Recognition of a 3-hydroxyacyl-CoA dehydrogenase domain protein by a nanobody

The surface covered by this binder was a patch of helices and loops, where leucine, valine and phenylalanine side chains lay among glutamates, lysines and small polar residues. It belonged to a 3-hydroxyacyl-CoA dehydrogenase C-terminal domain-containing protein from Bacteriovoracaceae.

The target sequence was: MNHALNLIACKRKWSMASVLVERLKRGFIFMNKENTLVVIENNHPLYATISKHFATRSVEEALSSYETYDLVIDLSPLRTKNKVLFLKELVRTTKAEVISDLSLTWPEMVLQNCPKVSGAMSLLFFSPTQKVETFAKNPAAQKHIDDFLAVIEKSGVNHQDLKVGFHYPRAISMIINEAYFALEENLASPKDIDLAMKFGVNYPLGPIEWGDKIGLKYIVDLLNELYEITEDSRYRVSRELKLKGNQL

The binder, a nanobody of 126 residues, began as: QVQLQESGGGLVQAGGSLRLSCAASGGNSDLLGMAWFRQAPGKAREFAAGIDLLLERTDYEDSVKGRFTISRDNAKNTMYLQMNSLKPEDTAVYYCAARVGFTRGGIRDLKAYDYWGKGTQVTVSS

Predicted structure:
Amino acid sequence: MNHALNLIACKRKWSMASVLVERLKRGFIFMNKENTLVVIENNHPLYATISKHFATRSVEEALSSYETYDLVIDLSPLRTKNKVLFLKELVRTTKAEVISDLSLTWPEMVLQNCPKVSGAMSLLFFSPTQKVETFAKNPAAQKHIDDFLAVIEKSGVNHQDLKVGFHYPRAISMIINEAYFALEENLASPKDIDLAMKFGVNYPLGPIEWGDKIGLKYIVDLLNELYEITEDSRYRVSRELKLKGNQL
Amino acid sequence: QVQLQESGGGLVQAGGSLRLSCAASGGNSDLLGMAWFRQAPGKAREFAAGIDLLLERTDYEDSVKGRFTISRDNAKNTMYLQMNSLKPEDTAVYYCAARVGFTRGGIRDLKAYDYWGKGTQVTVSS
Repeated sequence: MNHALNLIACKRKWSMASVLVERLKRGFIFMNKENTLVVIENNHPLYATISKHFATRSVEEALSSYETYDLVIDLSPLRTKNKVLFLKELVRTTKAEVISDLSLTWPEMVLQNCPKVSGAMSLLFFSPTQKVETFAKNPAAQKHIDDFLAVIEKSGVNHQDLKVGFHYPRAISMIINEAYFALEENLASPKDIDLAMKFGVNYPLGPIEWGDKIGLKYIVDLLNELYEITEDSRYRVSRELKLKGNQL
Repeated sequence: QVQLQESGGGLVQAGGSLRLSCAASGGNSDLLGMAWFRQAPGKAREFAAGIDLLLERTDYEDSVKGRFTISRDNAKNTMYLQMNSLKPEDTAVYYCAARVGFTRGGIRDLKAYDYWGKGTQVTVSS
């Protein structure tokens, strides 16, 4: 009985120590936020949330290597050509691990041209869920992605390979584009379209208001990228969406 | 290397419009940005409007926002500044500027620009 009680107490103590070690590792990982730089623009949907936890730099500022970081999270909203240009210069100016938001890109092309980038995510597009599509070249990169996402109360869905527009940004951009074709044809008002989709199809948001939350420029940018890469006419941007998304 | 040629300046009455052009030639340029700066008599050269070609967005000085529109024709490698509702305080020499490298400084910073045109005079009479 005393031996069995000692084994139970030992297992309970080890189990509690394991839980404490995991919490300390997560707390230590969260405290290592000081060694993480996030490249992010002030108008990014998550800027307020991210800037509370991490050092931030705009794209203009990111190439000033005054400080040493272990990790750079690149959330710049760049299409493939400009993403490659920026990432090549970024990896030249820092020794940090680089993980990049590839939402607006051909990810295979970016990763081939920037082999030092260890992982990717799709965080640019506002989502009503807390799930984020991710890719990592190795388990260490996946852990860094997961830890970053946990700080901002999100979780990753890891892919084995990446597609242009991932899954969510591509799908939602097509849905929103179709809603804008309906506006262009005067089939319904923006309010009526949103109401019809929320109550008729049980969407969490109507597509017009959803597009405003994402940012119409990013939707236009992704659809243009998809069209240029695939030449598939289903990615052609509606005139109304193009007009509103390209307001300079 | 990159050469910038402004055109479209001139004399106009207040409330009028002008369209400035800046043709870029000479480089196999991957331009990262283009801008218009202006210099009024006795004042420093200041930012008016610019295009960030990396982020694909525009920026305007507050005093011209809503009145000026910057655009670019990629096929002609030409930047335009449409200036509407012109005021006498818009009177200045307007300079076209271009950047080709990753430089420290933002779109509004004179030091961020590698190449400059000779300028074109815009005069707005009351």

Every structure and binding outcome described here came from computation, and none from experiment. Numbering ran sequentially along each chain, without an antibody scheme. Each candidate was made from the best design at that point, called the parent sequence.

In the starting model, the binder's CDR2 loop laid Leu54 against target Leu78 and Asn82, and Leu55 against target Glu41, Val59, Pro77 and Leu78. Binder Leu53 and Leu54 made backbone hydrogen bonds to target Asn82. From CDR3, Phe102 rested on target Leu63, Leu85, Phe86 and Glu89. Salt bridges joined binder Asp30 in CDR1 to target Lys81, and binder Arg57 in CDR2 to target Glu41.

Carrying G33A+T58I+R104S+G105E, the first candidate was predicted to bind about as well as the parent sequence. Binder position 33 had no steady contact before or after, while Ile58 settled against target Leu248, which threonine had only grazed. In CDR3, the contact of Arg104 with target Ser64 disappeared, and Ser104 and Glu105 merely brushed target Glu60. A small gain may have offset a small loss. The mutations were not kept.

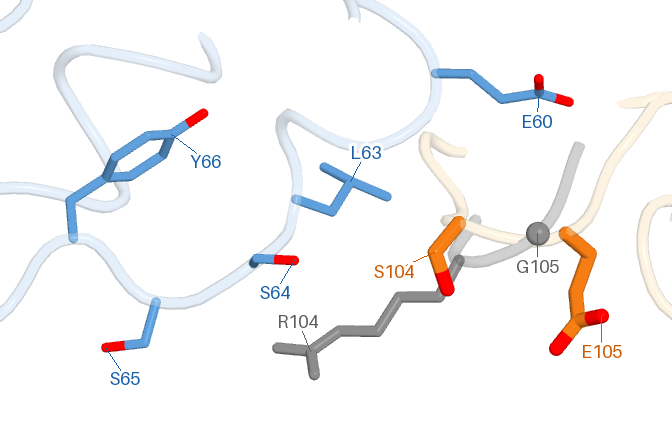
R104S+G105E near target Glu60, Leu63 and Ser64, with old side chains in gray, new ones in orange and target residues in blue. Throughout, dashed lines are the polar contacts of just the one model drawn; the discussion ignores those that don't recur across predictions.

The modelled interface after L54R was far less stable. Leucine had lain against target Leu78 and Asn82, whereas the arginine variant could not be placed reliably. A long, charged side chain was probably ill suited to this partly nonpolar site near target Lys81.

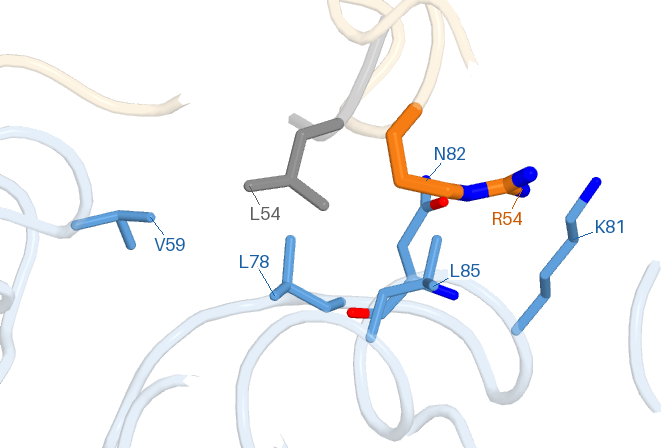
L54R laid onto the parent pose, beside target Leu78, Lys81 and Asn82.

Benchmarked against the parent sequence, the L54F variant ranked far lower for predicted binding. No dependable pose emerged to show what became of the contacts with target Leu78 and Asn82. Since phenylalanine is also nonpolar, hydrophobicity alone seemed insufficient at binder position 54.

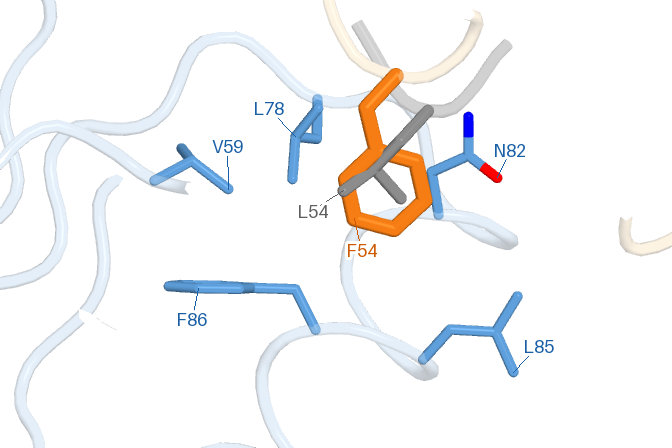
L54F among target Val59, Leu78, Asn82 and Phe86.

Relative to the parent sequence, D30S+L53Y+E56H+F102G was computed to be a much weaker binder. It removed both the acid paired with target Lys81 and the ring resting on target Leu85 and Phe86, and its placement became uncertain. Either loss could have outweighed any relief of repulsion between binder Glu56 and target Asp221.

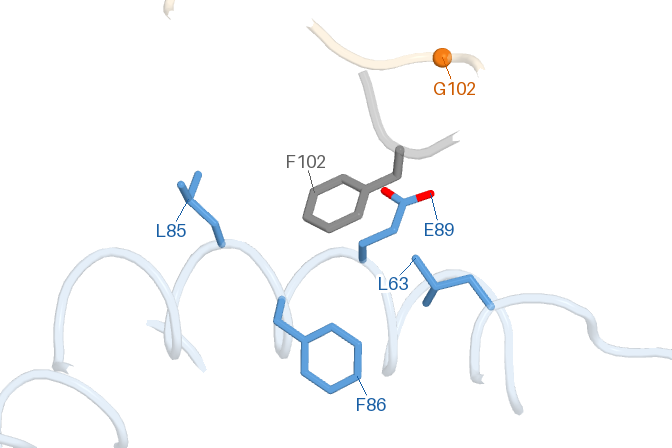
F102G superimposed on the parent pose, with target Leu63, Leu85, Phe86 and Glu89.

D52T was predicted to make the nanobody bind the target worse. Locally the exchange looked favorable, since binder Asp52 had sat near the like charge of target Glu60, and threonine touched that residue and hydrogen-bonded to it. However, the pose shifted. Binder Leu54 gained contact with target Phe86, binder Phe102 traded target Leu63 for Ala62, and binder Glu56 left target Asp221, while binder Leu53 lost its backbone bond to target Asn82. The rearrangement apparently cost more than the local repair returned.

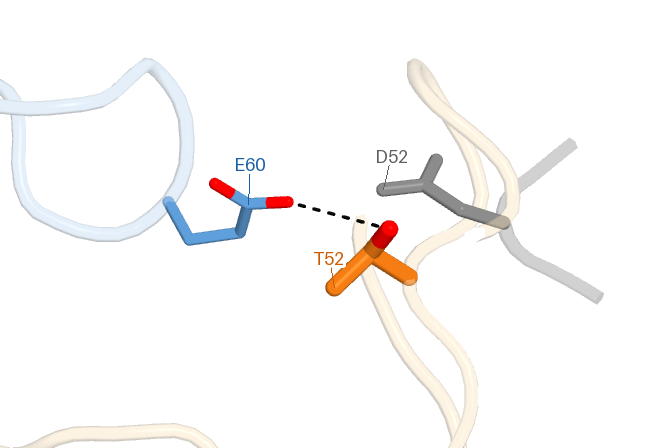
D52T next to target Glu60.

With D52E+L54E+R57Y+R104Y, the nanobody was expected to be a far weaker binder than the parent sequence, and it found no convincing pose. A carboxylate replaced the leucine against target Leu78, and the arginine paired with target Glu41 was gone. Both were plausible liabilities, as was a more negative binder facing several glutamates, but their effects could not be separated.

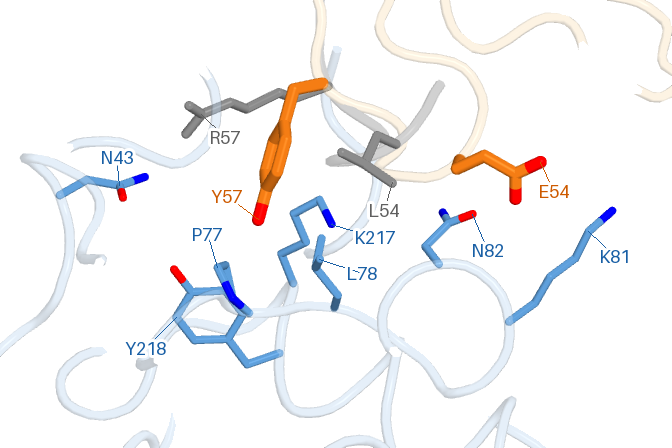
L54E+R57Y laid onto the parent pose, near target Pro77, Leu78, Asn82 and Lys217.

After D30E+L53I+F102L+R104Y, the computed interface was much less stable, and its geometry was unresolved. The mutations at binder positions 30 and 53 were chemically mild. Suspicion therefore fell on the loss of the ring against target Leu85 and Phe86, or of the arginine against target Ser64, though neither was isolated.

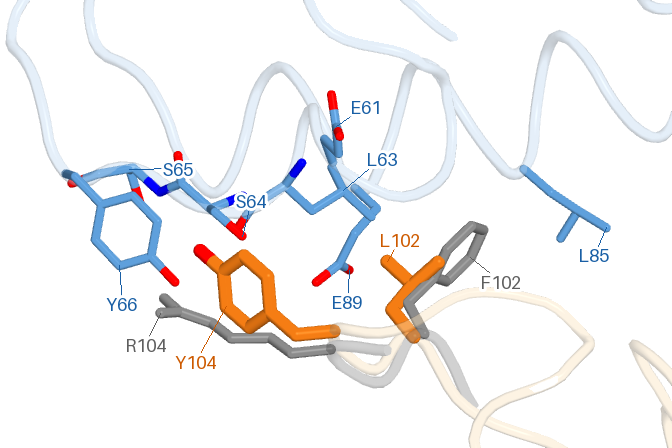
F102L+R104Y overlaid on the parent pose, with target Leu63, Ser64, Leu85 and Glu89.

Compared with the parent sequence, L55Y+R57K+F102L+I107L ranked far lower for modelled binding. Its new contacts could not be assigned. Tyrosine may have crowded the leucine's site on target Pro77 and Leu78, lysine may have paired less well than arginine with target Glu41, and the ring at binder position 102 was again missing.

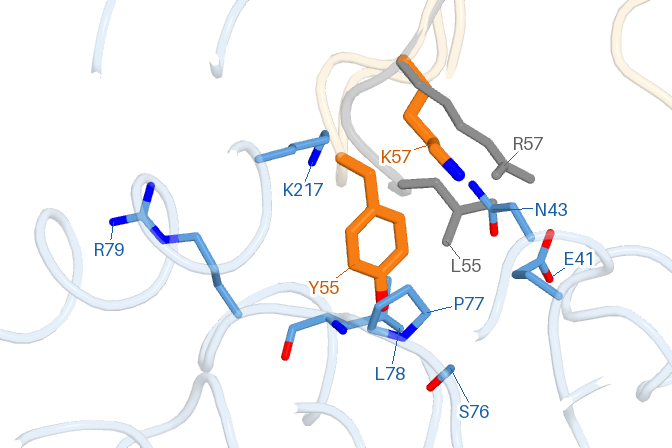
L55Y+R57K placed on the parent pose, beside target Glu41, Pro77 and Leu78.

Against the parent sequence, L53D+L54I+L55Y+F102T came out much weaker in predicted binding. It altered the neighboring CDR2 leucines that had met target Leu78 and Asn82, and put a small polar residue where binder Phe102 had covered target Phe86. No trustworthy pose remained, perhaps because so much nonpolar packing was disturbed at once.

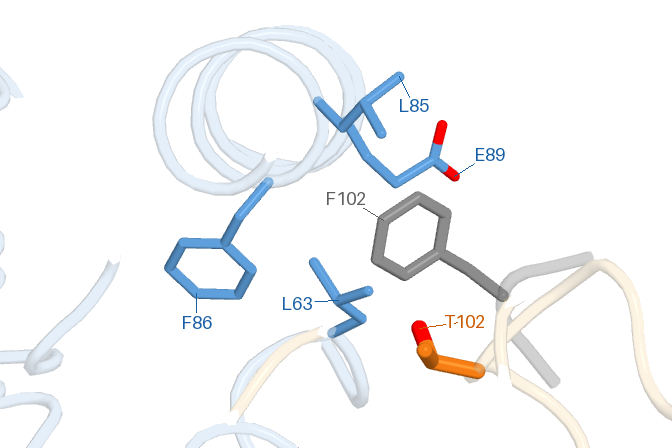
F102T laid onto the parent pose, facing target Leu63, Leu85, Phe86 and Glu89.

The prediction for L54G+F102L+R104K+G106I was that it made binding far worse. Glycine left no side chain to meet target Leu78, and leucine offered target Phe86 less surface than phenylalanine had. Replacing binder Gly106, which had skimmed target Glu60, might also have constrained CDR3. Without a reliable pose, these explanations stayed tentative.

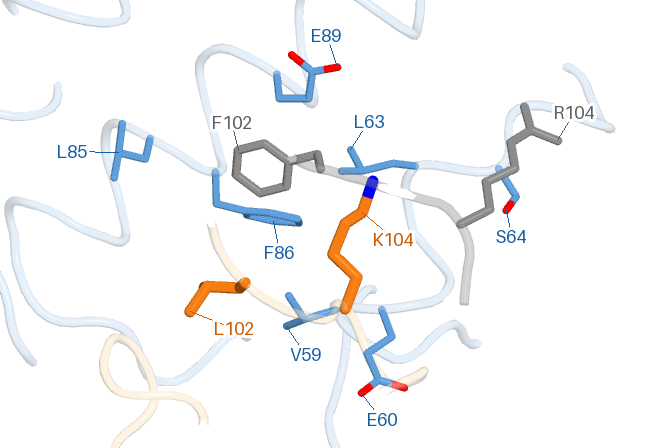
F102L+R104K superimposed on the parent pose, near target Leu63, Ser64, Leu85 and Phe86.

Carrying D52E+L54Y+L55I+R104Y, the candidate was modelled as a much weaker binder than the parent sequence. It kept an acid at the position near target Glu60 and reshaped both side chains that had lain on target Leu78. The binder had no settled placement, and no single mutation could be blamed. The starting design was still the parent sequence.

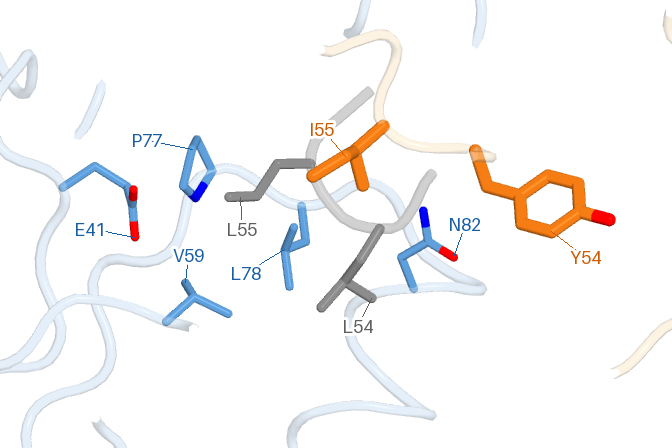
L54Y+L55I overlaid on the parent pose, with target Glu41, Val59, Leu78 and Asn82.

The interface after R99K was predicted to be more stable. Neither arginine nor lysine at this CDR3 position touched the target steadily, so the contacts did not explain the gain, although an indirect effect on loop shape was conceivable. R99K entered the parent sequence.

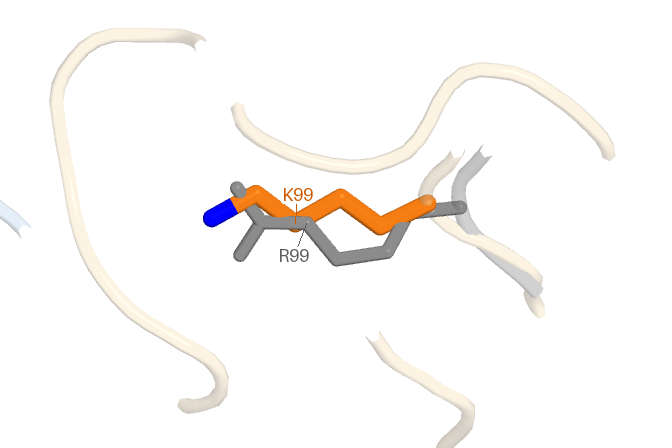
R99K, with no target residue near enough to be drawn.

Benchmarked against this new parent sequence, S29V+D30W+L54Y+I107N ranked higher for computed binding. Binder Trp30 gave up the aspartate's salt bridge but lay against target Lys81 and Leu85 and hydrogen-bonded to target Asn82, a combination suited to a broad indole ring with a polar NH. Binder Tyr54 lacked the leucine's backbone bond, yet kept its contacts with target Leu78 and Asn82 and added target Val59. Binder Asn107 pressed against target Glu60 and made a backbone hydrogen bond to it, where isoleucine in this parent had made only slight contact. Binder position 29 remained without a steady partner.

Nearby, binder Phe102 exchanged target Leu63 for Val59, binder Leu55 released target Val59, binder Arg104 reached target Leu63, and binder Glu56 moved clear of target Asp221. Credit belonged to the group, and all four mutations were carried forward. L54Y had earlier appeared in a poorly ranked candidate, a reminder that a combination says little about any one member.

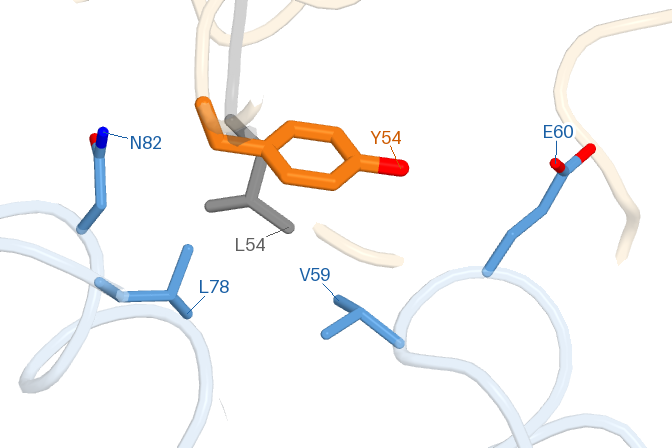
L54Y among target Val59, Glu60, Leu78 and Asn82.

Set against the updated parent sequence, Y54F was far weaker in predicted binding. Tyrosine had contacted target Val59, Leu78 and Asn82, and removing just its hydroxyl left the pose in doubt. Phenylalanine had now fared badly here in two backgrounds. The hydroxyl may have suited the polar edge of the site, but no hydrogen bond was identified for it, and leucine had managed without such a group, so the explanation was incomplete.

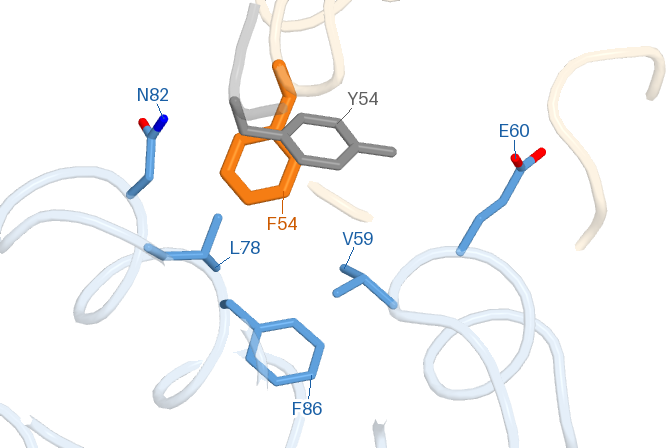
Y54F beside target Val59, Glu60, Leu78 and Asn82.

G105Y was computed to make the nanobody bind the target better. Glycine had made no lasting contact, tyrosine only grazed target Glu60, and binder Arg104 lost its contact with target Leu63. These changes hardly accounted for the result. Replacing a flexible glycine may instead have steadied CDR3. The mutation joined the parent sequence.

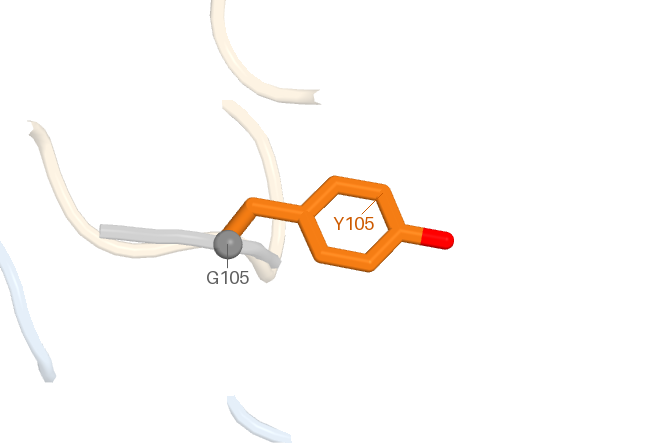
G105Y, with no target residue within drawing range.

Bearing F102I, the binder was expected to be far weaker than the parent sequence. Phenylalanine had spanned target Val59, Leu85, Phe86 and Glu89, while the isoleucine variant had no credible pose. A shorter, branched side chain probably could not cover the same surface. This single mutation supported the suspicion raised by the earlier combinations that removed the ring.

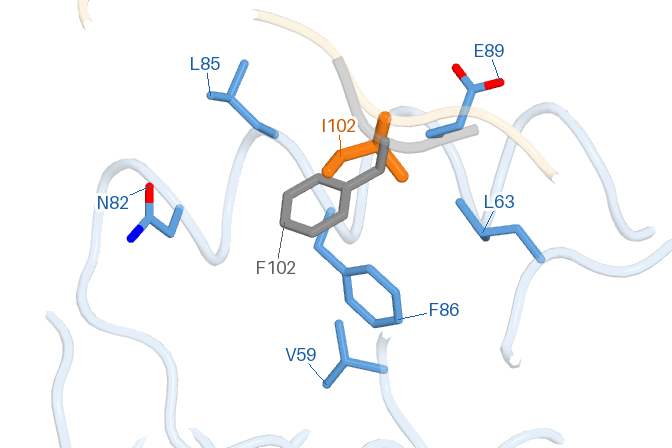
F102I laid onto the parent pose, facing target Val59, Leu85, Phe86 and Glu89.

The modelled interface after T103Y was much less stable. Binder Thr103 had lightly touched target Leu63, and tyrosine did likewise while also brushing target Glu89. Such faint contacts did not explain so large a loss, though added bulk beside binder Phe102 might have strained the loop. The mutation was discarded.

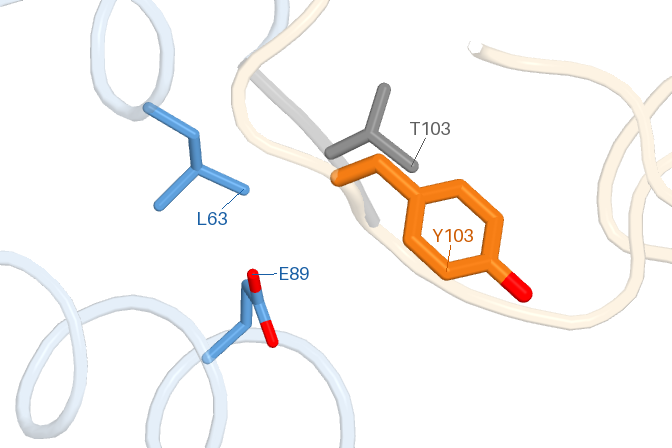
T103Y near target Leu63 and Glu89.

The best design overall carried S29V+D30W+L54Y+R99K+G105Y+I107N. It ranked far above the starting design for predicted binding, and its interface was modelled with confidence.

Its sequence was: QVQLQESGGGLVQAGGSLRLSCAASGGNVWLLGMAWFRQAPGKAREFAAGIDLYLERTDYEDSVKGRFTISRDNAKNTMYLQMNSLKPEDTAVYYCAAKVGFTRYGNRDLKAYDYWGKGTQVTVSS

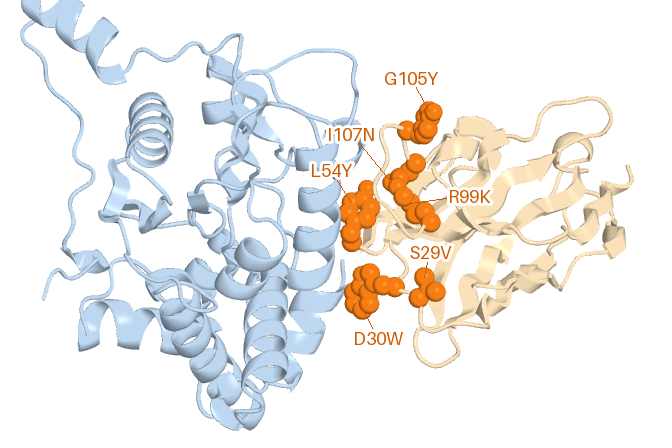
The whole final complex, with the target in pale blue, the binder in pale orange and side chains that differ from the start as orange spheres.

Taken together, the predictions favored a binder that covered target Val59, Leu78, Leu85 and Phe86 with well-fitted rings and leucines. The clearest preferences were for phenylalanine at binder position 102 and tyrosine at position 54, where the original leucine was also workable. In the final model, binder Trp30 and Leu32 covered target Leu85, and binder Leu55 covered target Pro77 and Leu78. Polar partners completed the interface, with binder Arg57 paired to target Glu41, binder Glu56 to target Lys217, binder Trp30 to target Asn82 and binder Asn107 to target Glu60, although none of these was tested alone. Lysine at binder position 99 and tyrosine at 105 were favored despite little or no direct contact.

The predictions disfavored removing the ring at binder position 102, placing arginine or phenylalanine at 54, and introducing tyrosine at 103. They also disfavored threonine at binder position 52, where an attractive local hydrogen bond came with a shift of the whole pose.